Mutating a minibinder against the copper chaperone PCu(A)C

The target is the copper chaperone PCu(A)C from Reinekea, or possibly one domain of it. The binder is a helical minibinder of 74 residues.

Target sequence: MKKQIFAWGLLLLSAISTFAADNNITIHHAWARPSAPGAPSAGFMTVVNQGQQDDVLLSVEGDFAARLELHLSSMVEGVMKMEHQQEGIVIPAGETIMFKPGGYHLMFMGLAKNFELGETYVVELTFRDAGVMTLSLPVQQAPESSH

Starting binder sequence: MSLAEYEAIAAEKFRDMSREERMEFAREMLELILELPSEEERLDYFNMLMYQVQEKTGDKEIERELMREYERRA

The site is a methionine-rich surface, with target M75, M80, M82, M107 and M109 on strands and R33, P40 and P101 on nearby loops. Binder helix 3 lies across it, from L43 to Q54, flanked by helix 1 near target R33 and A39 and by helix 4 at target M75.

Nothing here is measured: the structures are computed, and every effect on binding is a prediction drawn from the modelled interface. Each mutant is built on the best design so far, called the template, and compared with it. Mutations are always in the binder.

Mutant 1. N47F, in helix 3, gives a predicted gain. The asparagine hydrogen-bonds to target S73 and rests against M82. The phenylalanine gives up that bond but spreads over target S73, M75, M80, M82 and G102, and an aromatic ring plausibly suits these flexible, nonpolar methionines. Binder E40 and E41 also reach target P143 and A142, respectively, while binder Q54 loses its hydrogen bond to the backbone of target M80. This mutant becomes the template.

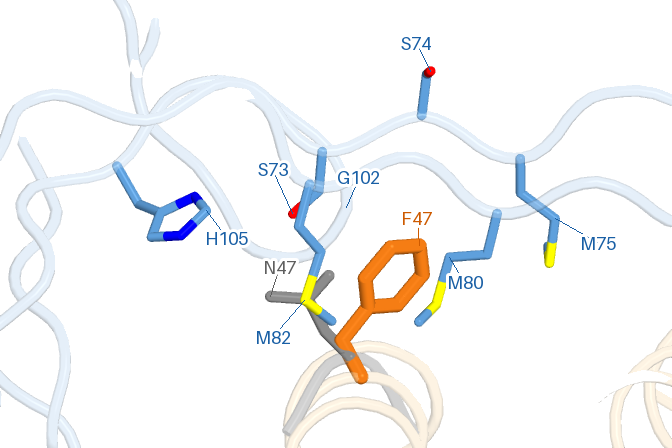
N47F beside target S73, M75, M80, M82 and G102, with the old side chain in gray, the new one in orange and target residues in blue. Here and below, any dashes link polar atoms that lie close in one sampled model; the text goes by what most predictions agree on, which may be fewer bonds.

Mutant 2. D44E, in helix 3, leads to a predicted loss. Either acid forms a salt bridge with target R33 and lies against R33 and P101, so the local contacts do not explain it. The longer side chain may nudge the helix, since binder Y45 loses a hydrogen bond to target Q141 and binder E41 leaves target A142. The template keeps D44.

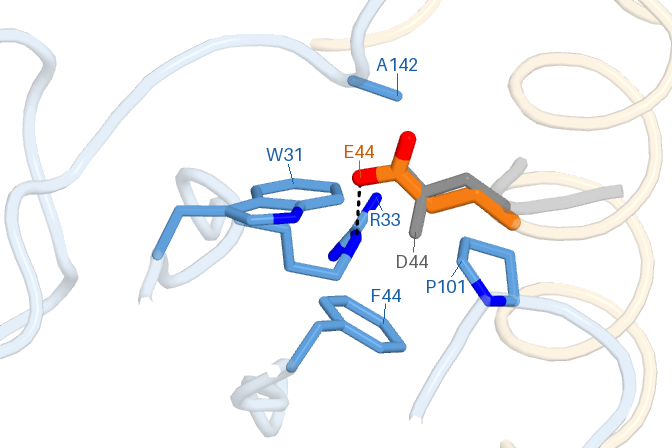
D44E with target R33 and P101 and the neighboring W31, F44 and A142.

Mutant 3. A8L, in helix 1, leaves predicted binding about level. The alanine only grazes target A36, whereas leucine settles against both A36 and P37. Extra nonpolar contact at this edge of the site seems to be worth little, and the mutation is not kept.

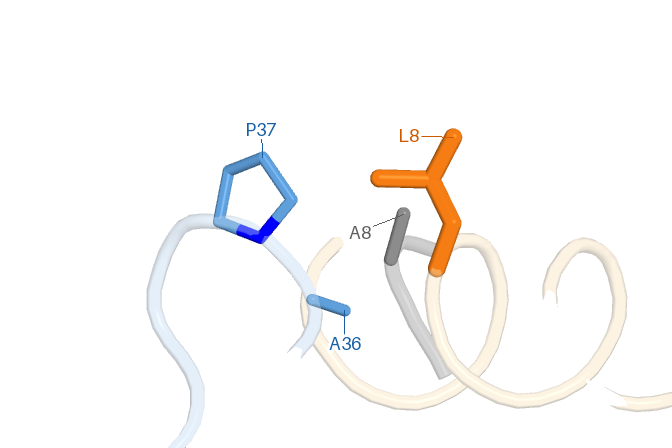
A8L next to target A36 and P37.

Mutant 4. A11P, also in helix 1, brings a large predicted loss. The alanine sits against target A39, but the proline mutant cannot be placed on the target with confidence, so there are no new contacts to read. Proline lacks the backbone amide hydrogen that a helix needs and may distort this stretch. A11 stays.

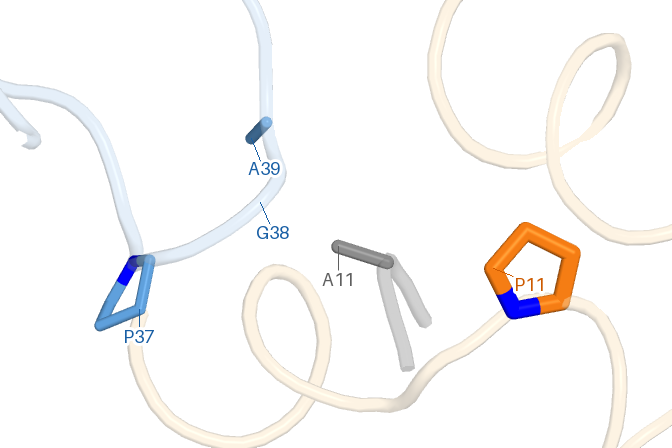
A11P laid onto the template's pose, near target P37, G38 and A39.

Mutant 5. P37V and L43I together produce a large predicted loss. In the template, binder P37 lies in a loop and only brushes target E144, while binder L43 in helix 3 rests on target P101. No reliable binding arrangement emerges for the mutant. Removing proline could loosen the loop, and the β-branched isoleucine could fit the helix less well, but the two effects cannot be separated. Neither mutation is carried forward.

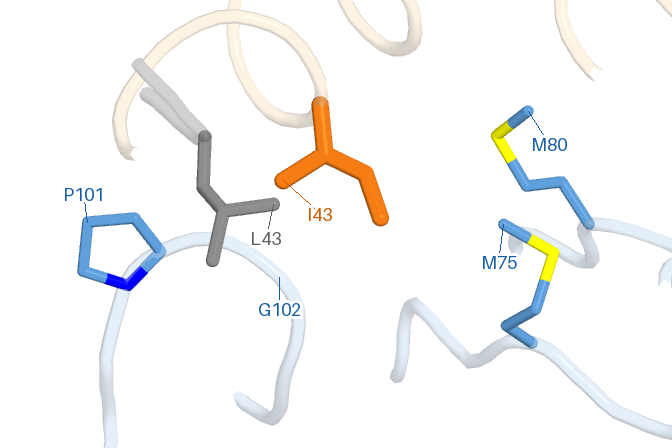
L43I with target M75, M80, P101 and G102.

Mutant 6. With M50A, in helix 3, the prediction is essentially unchanged. Alanine still touches target M80, as the methionine does, and contacts appear between binder Y51 and target M109 and between binder E63 and target M80. The long side chain looks dispensable in this template, but trimming it offers no advantage, so M50 remains.

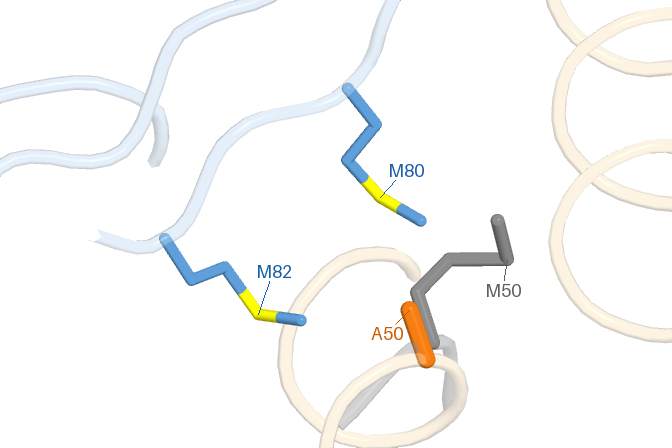
M50A beside target M80 and M82.

Mutant 7. E7I, in helix 1, results in a large predicted loss. The glutamate forms a salt bridge with target R33, which isoleucine cannot do, and the modelled complex becomes too uncertain to interpret. Binder D44 pairs with the same arginine, but apparently does not suffice alone. E7 is retained.

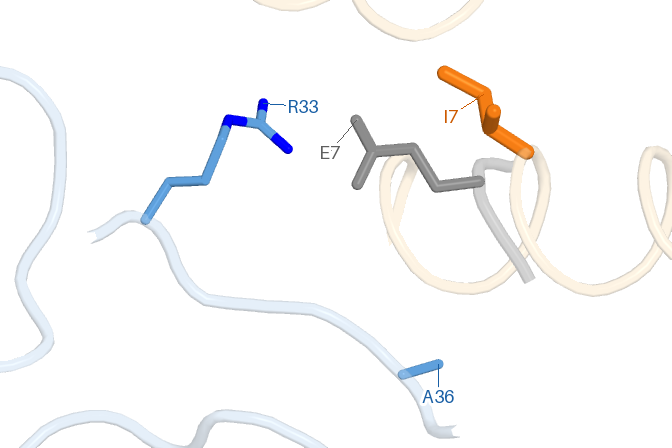
E7I with target R33 and A36.

Mutant 8. A large predicted loss follows M48W, in the middle of helix 3. The methionine lies against target R33 and P40. Tryptophan keeps both and adds S41, but neighboring binder F47 comes away from target S73 and M82. The rigid, bulky ring probably props the helix off the surface where a flexible chain can adapt. The template keeps M48.

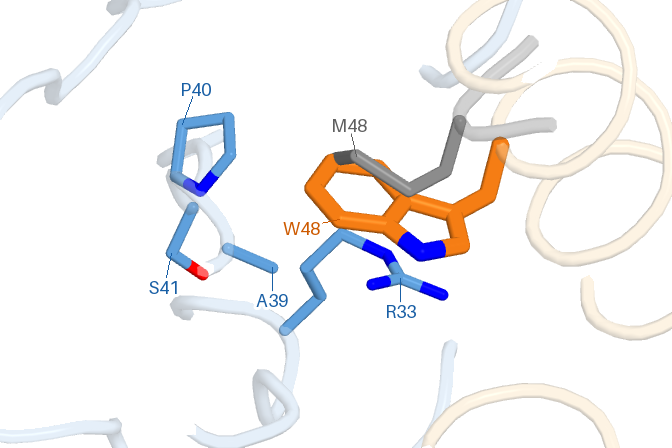
M48W among target R33, A39, P40 and S41.

Mutant 9. A11L, in helix 1, comes out as a predicted loss. Leucine keeps the alanine's contact with target A39 and adds A36, and further contacts appear elsewhere, including binder R64 on target V79. These additions do not account for the result. Taken with A11P, it suggests that this spot beside the target loop suits a small residue that also favors a helix. Alanine stays.

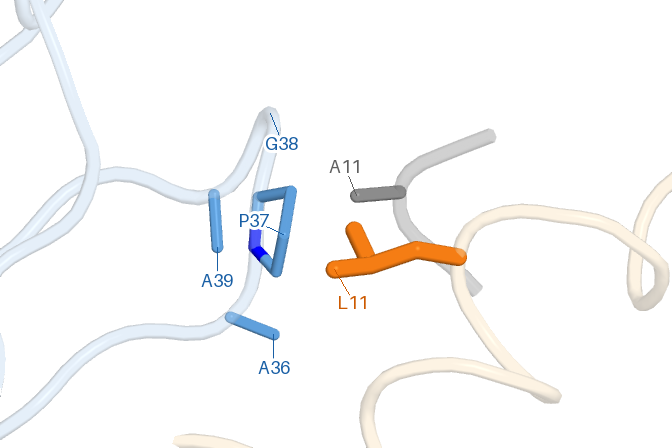
A11L against the target loop of A36, P37, G38 and A39.

Mutant 10. M67Q, in helix 4, earns a predicted gain. The methionine lies against target M75, G78 and M80. Glutamine, of similar length, keeps those contacts and adds hydrogen bonds to the backbone of target G78 and M80. Its amide likely satisfies exposed backbone groups that methionine can only cover. Elsewhere, binder Q54 meets target M82 and binder F47 leaves target M75. This mutant is the new template.

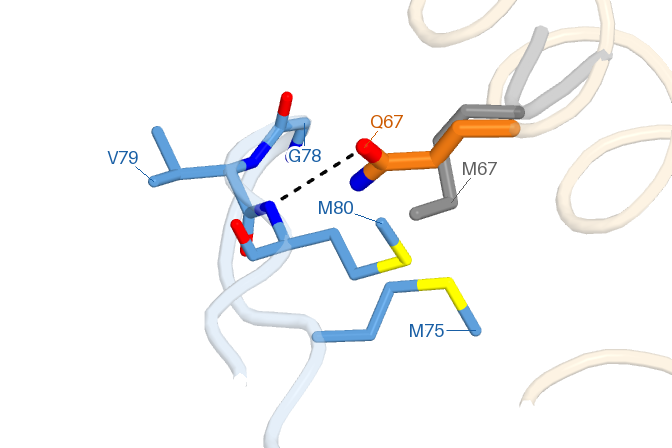
M67Q with target M75, G78, V79 and M80.

Mutant 11. Combining L43F and Y51F, both in helix 3, causes a large predicted loss. Binder F43 touches target P101 and G102 as the leucine does, and binder F51 keeps the tyrosine's contacts with target P40 and M107 while adding M109. However, binder S38, E40 and Y45 lose their respective contacts with target E144, P143 and Q141. The larger ring at 43 or the missing hydroxyl at 51 might shift the binder, but this mutant cannot tell which. Both mutations are dropped.

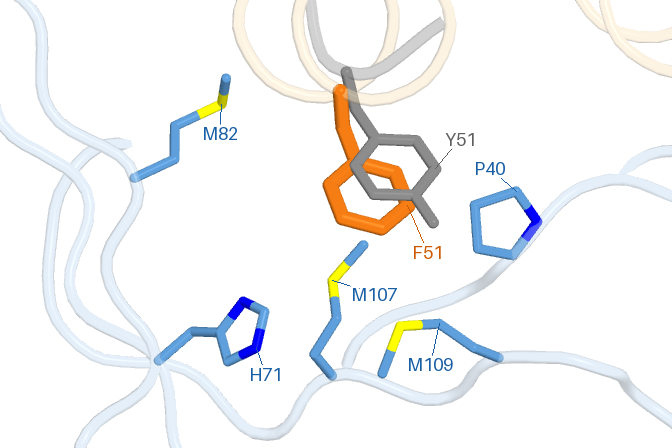
Y51F with target P40, H71, M82, M107 and M109.

Mutant 12. A4R in helix 1, paired with the reversion F47N in helix 3, yields a predicted gain. Binder A4 hardly reaches target A36, whereas arginine lies along it, hydrogen-bonds to the backbone of target S35 and forms a salt bridge with target E116. At binder position 47, the ring's broad contact with target S73, M80, M82 and G102 gives way to a hydrogen bond with S73 and contact with M80. The arginine is an appealing explanation, since phenylalanine is favored over asparagine in mutant 1, but neither mutation is tested alone on this template. Both enter the new template.

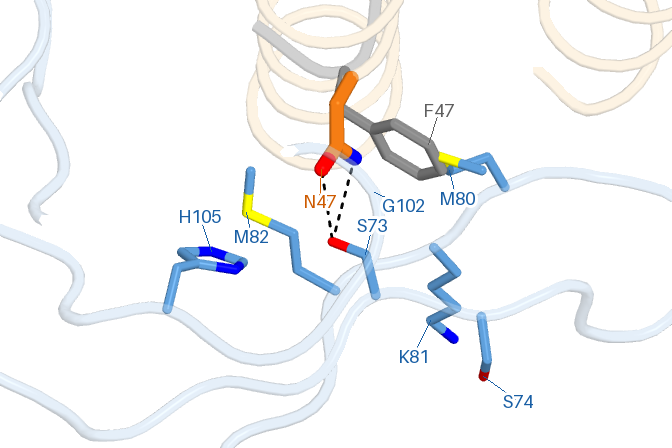
F47N with target S73, M80, M82 and G102.

Mutant 13. Q67R, in helix 4, registers a large predicted loss. In the template, the glutamine touches target M75 and V79 and hydrogen-bonds to the backbone of M80. Arginine touches the same residues but makes no such bond, and binder N47, M48 and M50 lose their respective contacts with target M80, P40 and V79. As in mutant 10, the side chain that makes the backbone bond fares better, and arginine may be too long to do so. Q67 stays.

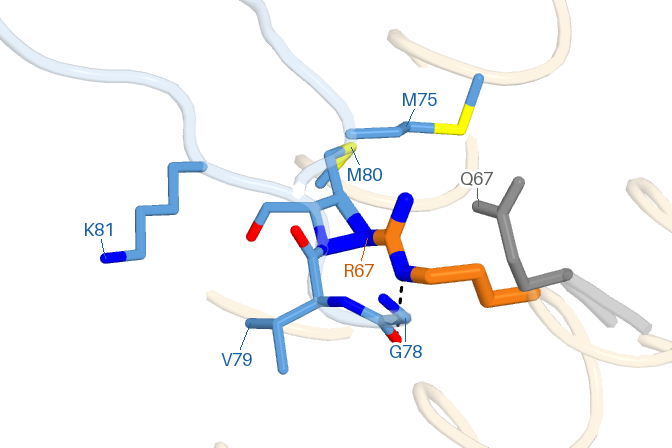
Q67R with target M75, G78, V79, M80 and K81.

Mutant 14. For E71L, further along helix 4, the outcome is a large predicted loss. The glutamate only skims target M75, while leucine presses against M75 and G78. Meanwhile binder L43 and N47 part from target M80, and binder M48 from target P40. A closer grip at the edge may pull the central helix out of position. The mutation is set aside.

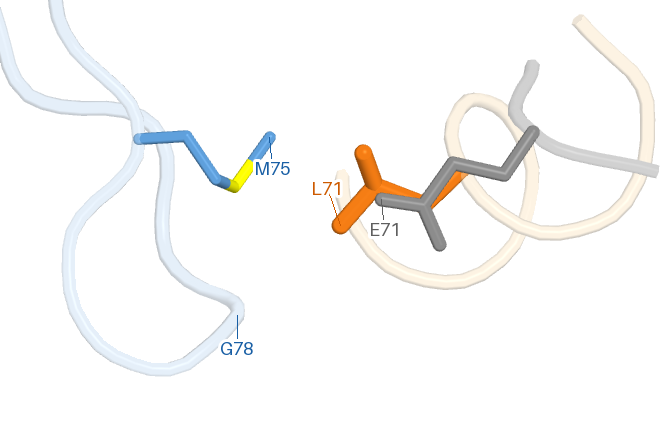
E71L next to target M75 and G78.

Mutant 15. E71V, at the same position, also shows a large predicted loss. Valine reaches target M75 and G78, where the glutamate makes little contact. Binder M48 again leaves target P40, binder M50 leaves target V79, and binder Q54 loses its bond to the backbone of target M80. Since nonpolar residues of different sizes fare alike, the glutamate's charge or polarity may matter more than its direct contact. E71 remains.

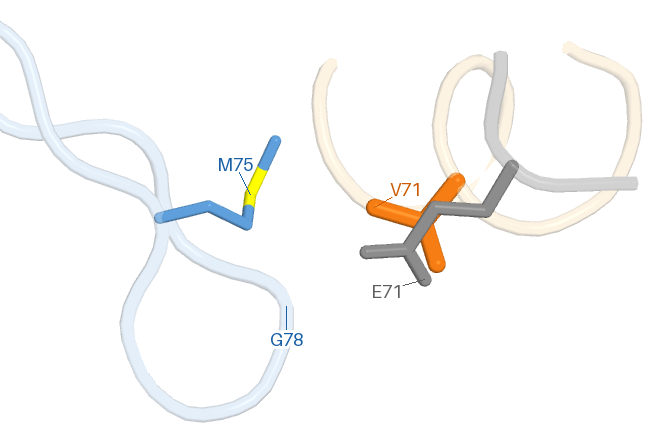
E71V next to target M75 and G78.

Mutant 16. Y51Q, in helix 3, ends in a large predicted loss. The tyrosine rests on target P40, M82 and M107, and with glutamine there is no dependable model of the complex. A narrow polar side chain probably cannot cover this nonpolar patch as the ring does. The template keeps Y51.

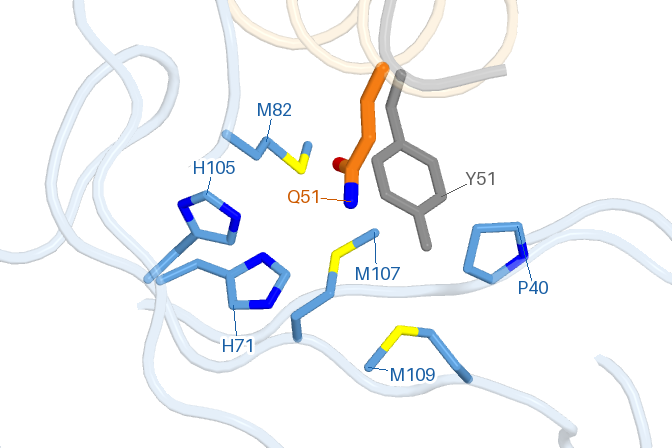
Y51Q laid onto the template's pose, near target P40, M82, M107 and M109.

The best design overall is mutant 12. It differs from the start by A4R and M67Q, with position 47 back at asparagine. Its modelled interface is confident, and it represents a large predicted gain over the starting binder.

Final binder sequence: MSLREYEAIAAEKFRDMSREERMEFAREMLELILELPSEEERLDYFNMLMYQVQEKTGDKEIERELQREYERRA

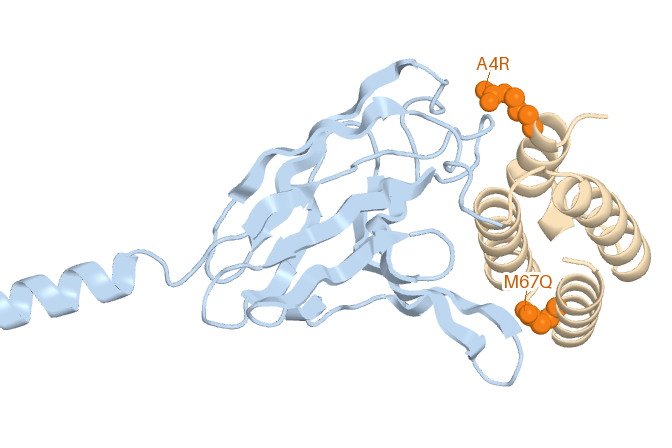
The whole final complex, with the target in pale blue, the binder in pale orange and the side chains that differ from the start as orange spheres.

Against this target, the predictions favor a helix that covers the methionine-rich surface, held by polar contacts on either side. In the center, they favor tyrosine at binder position 51 over target P40, M82 and M107, with a flexible methionine at 48. Position 47 accommodates either an aromatic ring or an asparagine bonded to target S73, while 50 tolerates alanine. Leucine at 43 is the safest choice, though its replacements appear only in double mutants.

On one flank, the predictions favor acids facing target R33, with glutamate at binder position 7 and the shorter aspartate at 44, along with alanine at 11. Arginine at 4, reaching target S35 and E116, belongs to the best design, although its separate contribution is unknown. On the other flank, they favor glutamine at binder position 67, bonded to the backbone of target M80, and glutamate at 71.

The changes to avoid in the binder are removing the acid at 7 or the ring at 51, placing proline or leucine at 11, lengthening 44, crowding 48, using arginine at 67 and making 71 nonpolar. Added nonpolar contact alone is a poor guide here: at positions 8, 11, 48 and 71, it brings no predicted gain.